Q: The target is adenylosuccinate lyase, with this sequence: MPPPRTLSPGWGPRTARAAAALATNELRVAYALHPVRLLTELRAPEAVPALITTLRRRLRPHDPYRRVALACVEGLGELGDPRAEPVLGDALAHPALAEAAVRALARIPRPR

The starting minibinder is: MSIVEELKELAEKGPDNPEELLKKLKEILEKHGYDSSEVDKIYKEYKEIRKNPKNYKSEEVAVAFVIIKILEVKRKLLQ

In silico complex, binder last:
């Protein structure tokens, strides 16, 4: 019954929680850039919810963390999960994010 | 036991202490014959994280930071 321990995918619950904790840390938002990009690369189950949460917080007026917001938009497009469509749509209203949000939405499949 | 498996186990089941995690990361790399100088760089960055008094939750963030760095090391070994 134990899962194979060798050559398993690189995810695990502690690793995913660690990346999500860094990505969503309001006290250390400047450090969120790397965890956001890493969550995207890992394709962890927590990645889409954490990137949505982080991006939504960055959509407030006058938010200074545009690089983190851009990384979330890019990551959500890369992950391609339809759950991101609403927050990416909201990002279209932000001039610094709009072009990236268009590209990310184009990468989200639309069910028929 | 492969280095990739050891690094995954360290990230998932290693101590909840950033310095102990980094020590074990270094030991694993050296045990398998890899250059461990990146661990010294990670340790310096960890120390910078701990210096800022505004980060009163820095222990949780510092542990998370080190776990993510272990995963980055593991990913590079898979390339």
């Amino acid at each position: 019954m134990p899962p194979p321990r060798t050559l398993s995918p690189g995810w695990g619950p502690r690793t995913a929680r660690a990346a999500a904790a860094l990505a969503t840390n309001e006290l250390r938002v400047a450090y969120a850039l790397h965890p956001v990009r890493l969550l995207t690369e890992l394709r962890a189950p927590e990645a889409v919810p954490a990137l949505i949460t982080t991006l939504r917080r960055r959509l407030r007026p006058h938010d200074p963390y545009r690089r983190v917001a851009l990384a979330c938009v890019e990551g959500l497009g890369e992950l391609g999960d339809p759950r991101a469509e609403p927050v990416l749509g909201d990002a279209l209203a932000h001039p610094a994010l709009a072009e990236a949000a268009v590209r990310a939405l184009a990468r989200i499949p639309r069910p028929r | 036991m492969s280095i990739v498996e050891e690094l995954k186990e360290l990230a998932e089941k290693g101590p909840d202490n950033p310095e102990e995690l980094l020590k074990k990361l270094k030991e694993i790399l050296e045990k398998h014959g890899y250059d461990s100088s990146e661990v010294d760089k990670i340790y310096k960055e960890y120390k910078e994280i701990r210096k800022n008094p505004k980060n009163y939750k820095s222990e949780e963030v510092a542990v998370a930071f080190v776990i993510i760095k272990i995963l980055e090391v593991k990913r590079k070994l898979l390339q």

A: All structures and binding effects described here are computed predictions rather than measurements.

Q: What happens when the binder's isoleucine 49, in helix 3, is mutated to lysine?

A: Predicted binding is about the same, so the starting design stays. Ile49 rests against the target's Tyr31. The lysine variant cannot be placed on the target with confidence, so what the charged side chain does there is unclear.

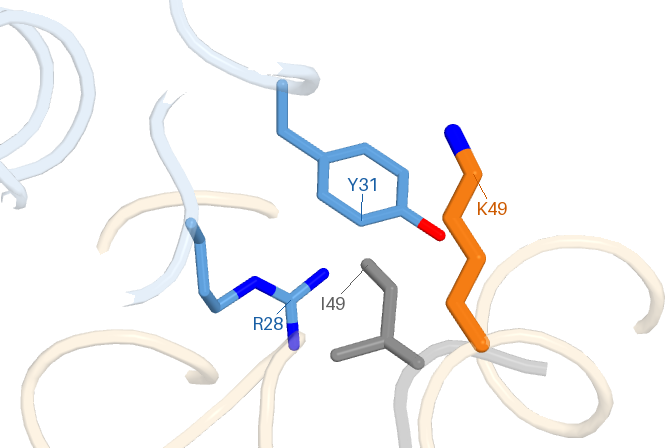
Isoleucine 49 to lysine, overlaid on the earlier pose near target Arg28 and Tyr31, with the old side chain gray, the new one orange and target residues blue. These views use one predicted model apiece and draw its polar contacts as dashes; the description keeps to bonds found in a majority of the models.

Q: What about leucine 21 to isoleucine, in helix 2?

A: Predicted affinity is higher, and this becomes the best design so far. Either side chain only grazes the target's Arg14, but the binder's Lys8 and Ala11 now lie against target Trp11. Moving the side chain's branch point may adjust how helix 1 sits, an indirect effect.

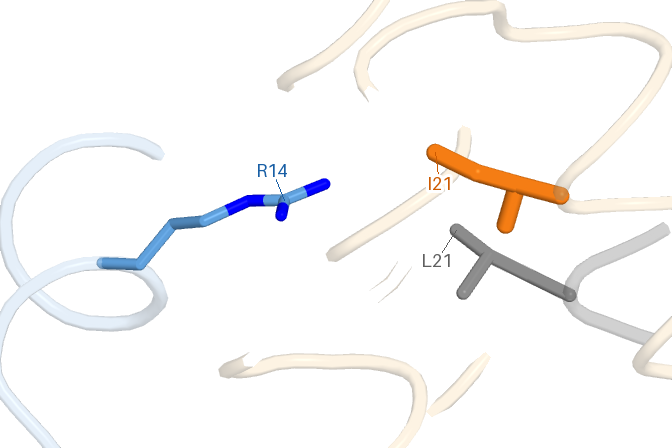
Leucine 21 to isoleucine, near target Arg14.

Q: How does leucine 71 to tyrosine, in helix 4, fare?

A: Computed binding goes up, and the mutation is kept. Like the leucine, Tyr71 packs against the target's Trp11 and Leu38, and it adds a hydrogen bond to target Glu41. A ring tipped with a hydroxyl plausibly suits a nonpolar patch with an acid at its edge. Binder Asn55 also gains a hydrogen bond to target Arg28, and binder Ile67 meets target Thr15.

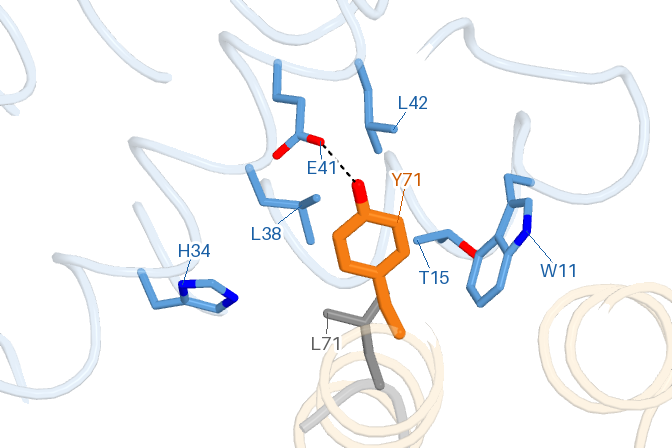
Leucine 71 to tyrosine, among target residues including Trp11, Leu38 and Glu41.

Q: And its neighbor, glutamate 72 to leucine?

A: The predicted effect is neutral, so Glu72 stays. Leucine settles against the target's His34, which the glutamate hardly reaches. However, binder Asn55 and Lys57 lose their contacts with target Arg28 and Leu27 respectively, perhaps offsetting the gain.

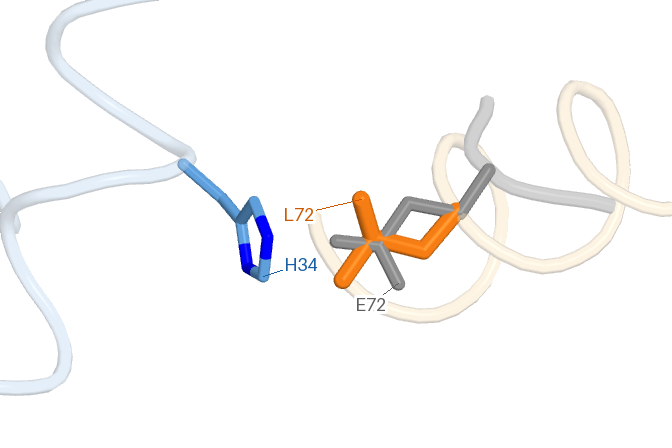
Glutamate 72 to leucine, beside target His34.

Q: What does proline 15 to glutamate do, in the loop after helix 1?

A: It ranks level with the best design so far and is not kept. Position 15 hydrogen-bonds to the target's Arg14 through its backbone, which either residue can do. The new acid forms no salt bridge with that arginine, and binder Gly14 loses its own backbone bond to it.

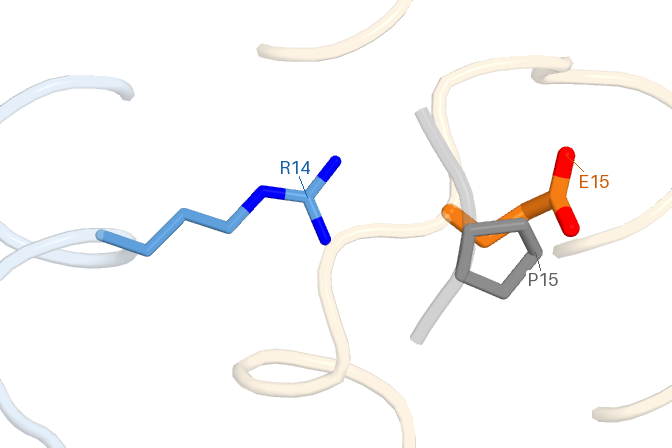
Proline 15 to glutamate, beside target Arg14.

Q: What comes of leucine 7 to lysine, in helix 1?

A: Predicted binding is far weaker, and Leu7 stays. The leucine only brushes the target's Trp11, and the variant has no reliable bound arrangement. So light a contact hardly explains the loss. Leu7 may instead support the binder's own nonpolar packing, where a charge would be costly.

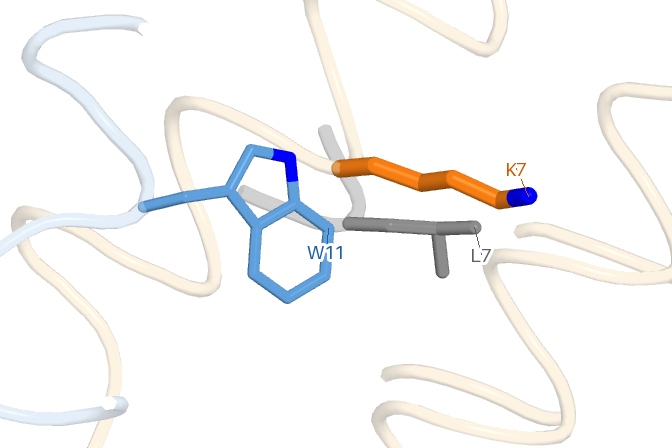
Leucine 7 to lysine, overlaid on the earlier pose near target Trp11.

Q: Suppose helix 4 takes both valine 61 to leucine and alanine 64 to aspartate?

A: The design ranks better, and both mutations carry forward. Val61 scarcely reaches the target's Leu22 and Asn25, whereas the longer Leu61 sits against target Ala21. Asp64 keeps the alanine's contacts with target Ala18 and Leu22. Binder Ile68 also gains packing with target Pro35, and binder Tyr71 with target Glu41. This comparison cannot divide the credit between the two mutations.

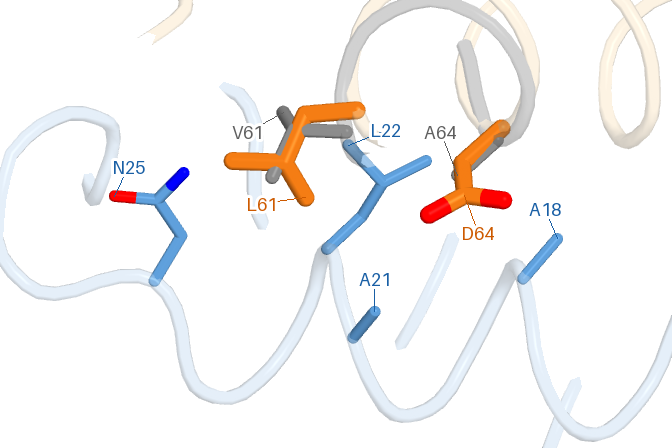
Valine 61 to leucine and alanine 64 to aspartate, with target Ala18, Ala21, Leu22 and Asn25.

Q: How about lysine 13 to asparagine, in helix 1, with isoleucine 49 to valine?

A: Predicted affinity is essentially unchanged, and neither is kept. Position 13 stays at the fringe of the target's Arg14, the shorter Val49 largely withdraws from target Tyr31, and binder Ala11 loses a backbone hydrogen bond to target Arg14. The isoleucine's contact with the tyrosine therefore seems to contribute little.

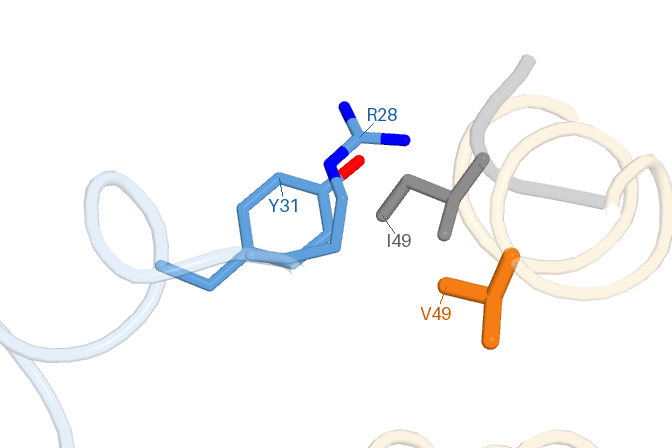
Isoleucine 49 to valine, near target Arg28 and Tyr31.

Q: And leucine 7 to glutamate, together with asparagine 55 to serine in the loop before helix 4?

A: Computed binding goes down sharply, so both are dropped. In the best design so far, Leu7 lies against the target's Trp11 and Asn55 against its Arg28. The variant's placement is too uncertain to describe new contacts. Either mutation could be responsible, though the earlier lysine result suggests that position 7 tolerates charge poorly.

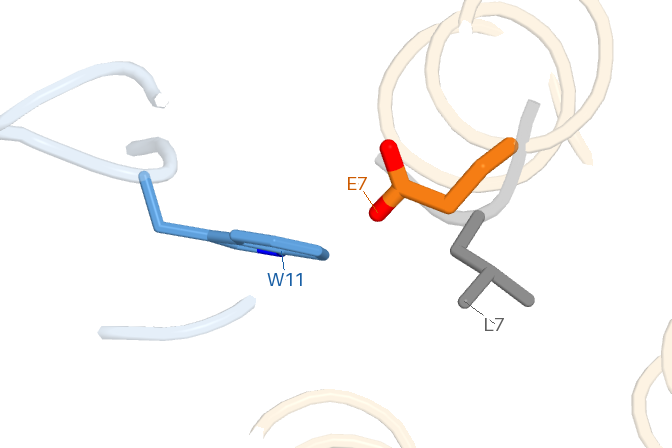
Leucine 7 to glutamate, overlaid on the earlier pose near target Trp11.

Q: What is the effect of leucine 61 to phenylalanine?

A: The predicted effect is positive, making this the best design so far. Where the leucine meets the target's Ala21, the ring spreads across its Leu22, Asn25, Arg28 and Tyr31. Covering more surface probably accounts for the gain, which comes despite binder Ala11 losing its backbone hydrogen bond to target Arg14.

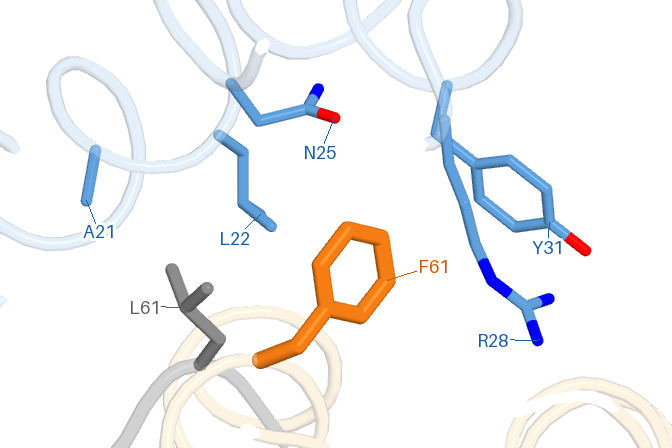
Leucine 61 to phenylalanine, with target Ala21, Leu22, Asn25, Arg28 and Tyr31.

Q: What about leucine 10 to tyrosine, in helix 1, plus aspartate 16 to asparagine in the following loop?

A: This design ranks far worse, and neither mutation is kept. Asp16 forms a salt bridge with the target's Arg14, which the neutral asparagine only skims. Position 10 trades a faint contact with that arginine for one with target Trp11, and binder Leu7 comes off the tryptophan. Losing the charge pair is a plausible cause, but the bulky tyrosine may also disturb helix 1.

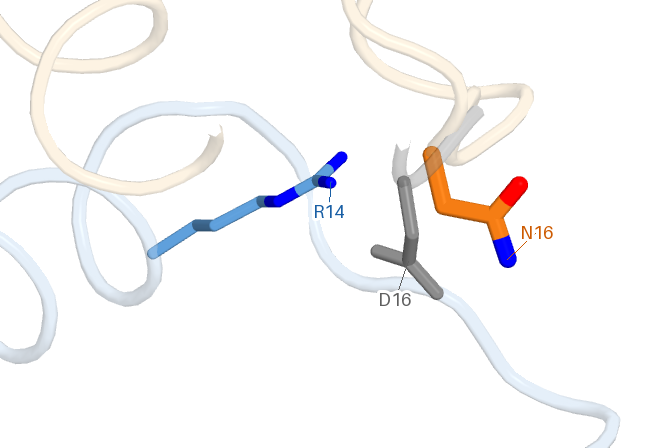
Aspartate 16 to asparagine, beside target Arg14.

Q: How does arginine 75 to histidine, in helix 4, turn out?

A: Predicted affinity is much lower, so Arg75 stays. The arginine lies against the target's Glu41 and forms a salt bridge with it. Histidine, shorter and mostly uncharged, makes no lasting target contact, which likely explains much of the drop. Binder Leu7, Phe61 and Tyr71 also lose packing with target Trp11, Arg28 and Glu41 respectively.

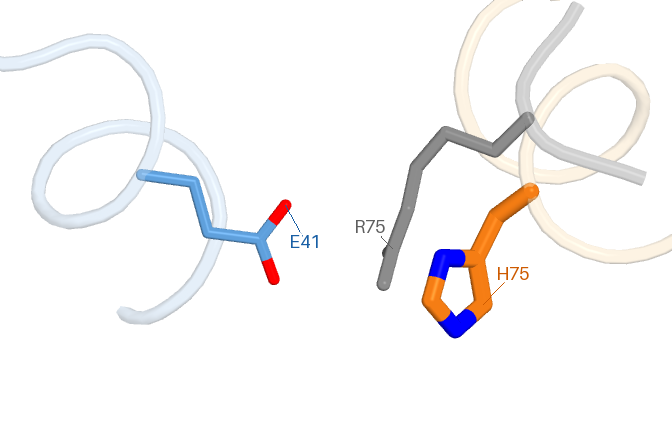
Arginine 75 to histidine, near target Glu41.

Q: And isoleucine 68 to tryptophan, in the same helix?

A: Predicted binding is stronger, and the mutation carries forward. Trp68 keeps the isoleucine's contacts with the target's Ala19, Leu22, Pro35 and Leu38, and exchanges target Ala18 for His34. The broad ring may fill this largely nonpolar surface more completely.

Elsewhere, binder Lys8, Ala11 and Glu45 gain hydrogen bonds to the target's Pro9 backbone, Arg14 and Tyr31 respectively, while binder Leu7, Lys8 and Ile49 lose some packing. Part of the effect may thus be indirect.

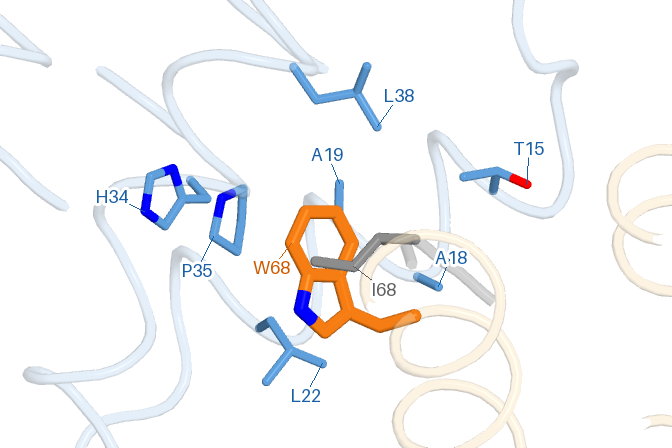
Isoleucine 68 to tryptophan, among target residues including Ala19, Leu22, His34, Pro35 and Leu38.

Q: What follows from glutamate 12 to lysine, in helix 1?

A: The predicted effect is strongly negative, and Glu12 stays. The glutamate hydrogen-bonds to the backbone of the target's Gly12, Arg14 and Thr15, and to that threonine's side chain. A target helix begins here, and the exposed backbone NH groups at a helix start favor an acid. Lysine cannot accept those bonds and may be repelled by the arginine, though the variant gives no dependable pose to confirm this.

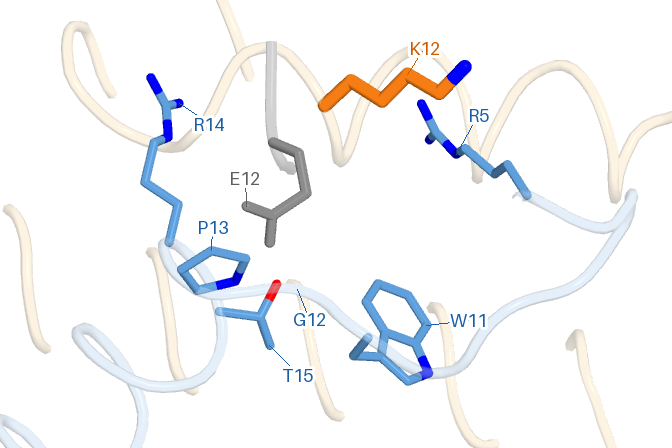
Glutamate 12 to lysine, overlaid on the earlier pose near target Gly12, Pro13, Arg14 and Thr15.

Q: Where does glutamate 45 to tyrosine, in helix 3, lead?

A: Computed binding goes down a long way, so Glu45 is retained. The glutamate touches and hydrogen-bonds to the target's Tyr31. Tyr45 still touches that ring, but bonds to and leans on target Arg28, which binder Ile49 no longer packs against. Binder Ile70 also leaves target Trp11. The original hydrogen bond may matter, but these exchanges do not clearly explain so large a loss.

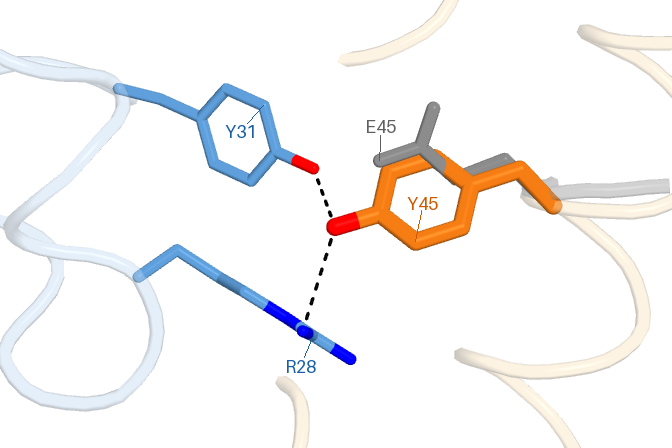
Glutamate 45 to tyrosine, with target Arg28 and Tyr31.

Q: What about alanine 11 to glutamate, in helix 1?

A: Predicted binding is much weaker, and Ala11 stays. The glutamate keeps the backbone hydrogen bond to the target's Arg14 and adds a bond to its Thr15, but gives up the alanine's packing against target Trp11. Binder Ile70 also loses that tryptophan, and binder Lys8 its bond to target Pro9. A small nonpolar residue apparently fits here in a way that new hydrogen bonds cannot replace.

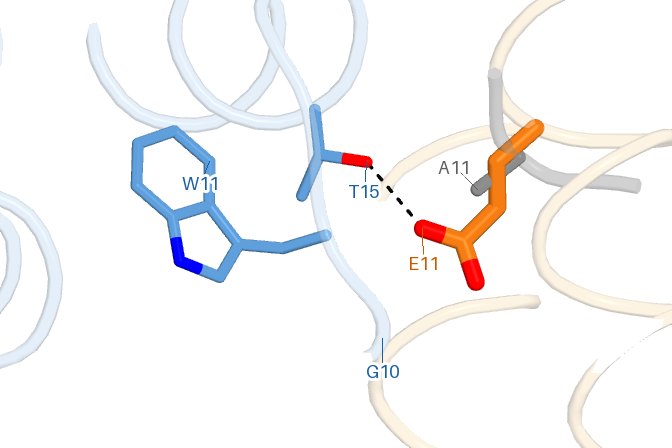
Alanine 11 to glutamate, with target Gly10, Trp11 and Thr15.

Q: How does aspartate 64 to serine compare?

A: It ranks far worse and is set aside. In the best design so far, Asp64 forms a salt bridge with the target's Arg17 and rests on its Ala18 and Ala21. Serine retains only the Ala18 contact, suggesting that a small polar group cannot stand in for the charge.

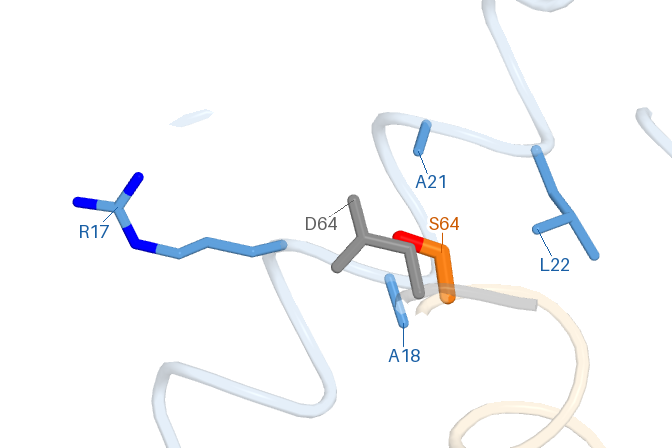
Aspartate 64 to serine, with target Arg17, Ala18, Ala21 and Leu22.

Q: And aspartate 64 to alanine, the starting residue?

A: Predicted affinity is far lower, so Asp64 stays. Alanine likewise touches target Ala18 but loses Arg17 and Ala21. This reversal isolates position 64 and shows that the aspartate matters to the prediction in the present design, probably through its charge and reach.

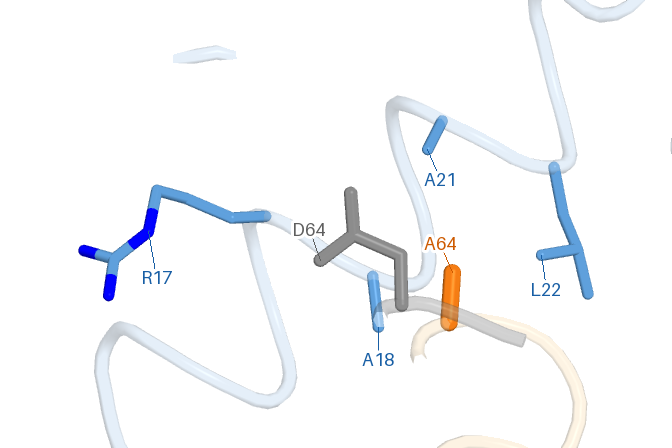
Aspartate 64 to alanine, with target Arg17, Ala18, Ala21 and Leu22.

Q: Which design is best overall?

A: The one carrying Ile21, Phe61, Asp64, Trp68 and Tyr71. It ranks far better than the start, and its interface is predicted with confidence. Its sequence is: MSIVEELKELAEKGPDNPEEILKKLKEILEKHGYDSSEVDKIYKEYKEIRKNPKNYKSEEFAVDFVIWKIYEVKRKLLQ

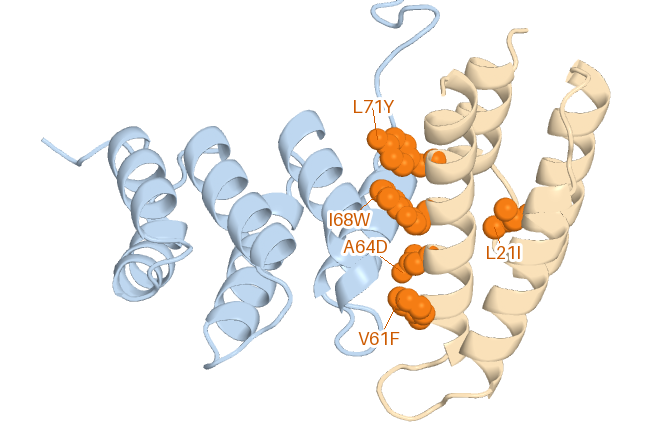
The final complex, with the target pale blue, the binder pale orange and side chains that differ from the start as orange spheres.

Q: What does this target want from a binder?

A: The predictions favor acids facing the target helix that carries Arg14 and Arg17. Binder Glu12 caps its start, while binder Asp16 and Asp64 pair with those two arginines.

They also favor aromatic side chains along binder helix 4. In the final design, Phe61 covers the target's Ala21, Leu22 and Asn25, Trp68 spans its Ala19, Leu22, His34, Pro35 and Leu38, and Tyr71 meets its Trp11 and Leu38.

Around these, the preferred binder residues are a small Ala11 against target Trp11, nonpolar Leu7 and Ile21, and Glu45 bonded to target Tyr31. Arginine is favored over histidine at binder position 75, although in the final model it rests on target His34 rather than pairing with Glu41.

The predictions argue against charge at binder position 7, glutamate at 11, tyrosine at 45, and reversing or removing the negative charge at 12, 64 and possibly 16. The substitutions tried at 13, 15, 49 and 72 make little computed difference.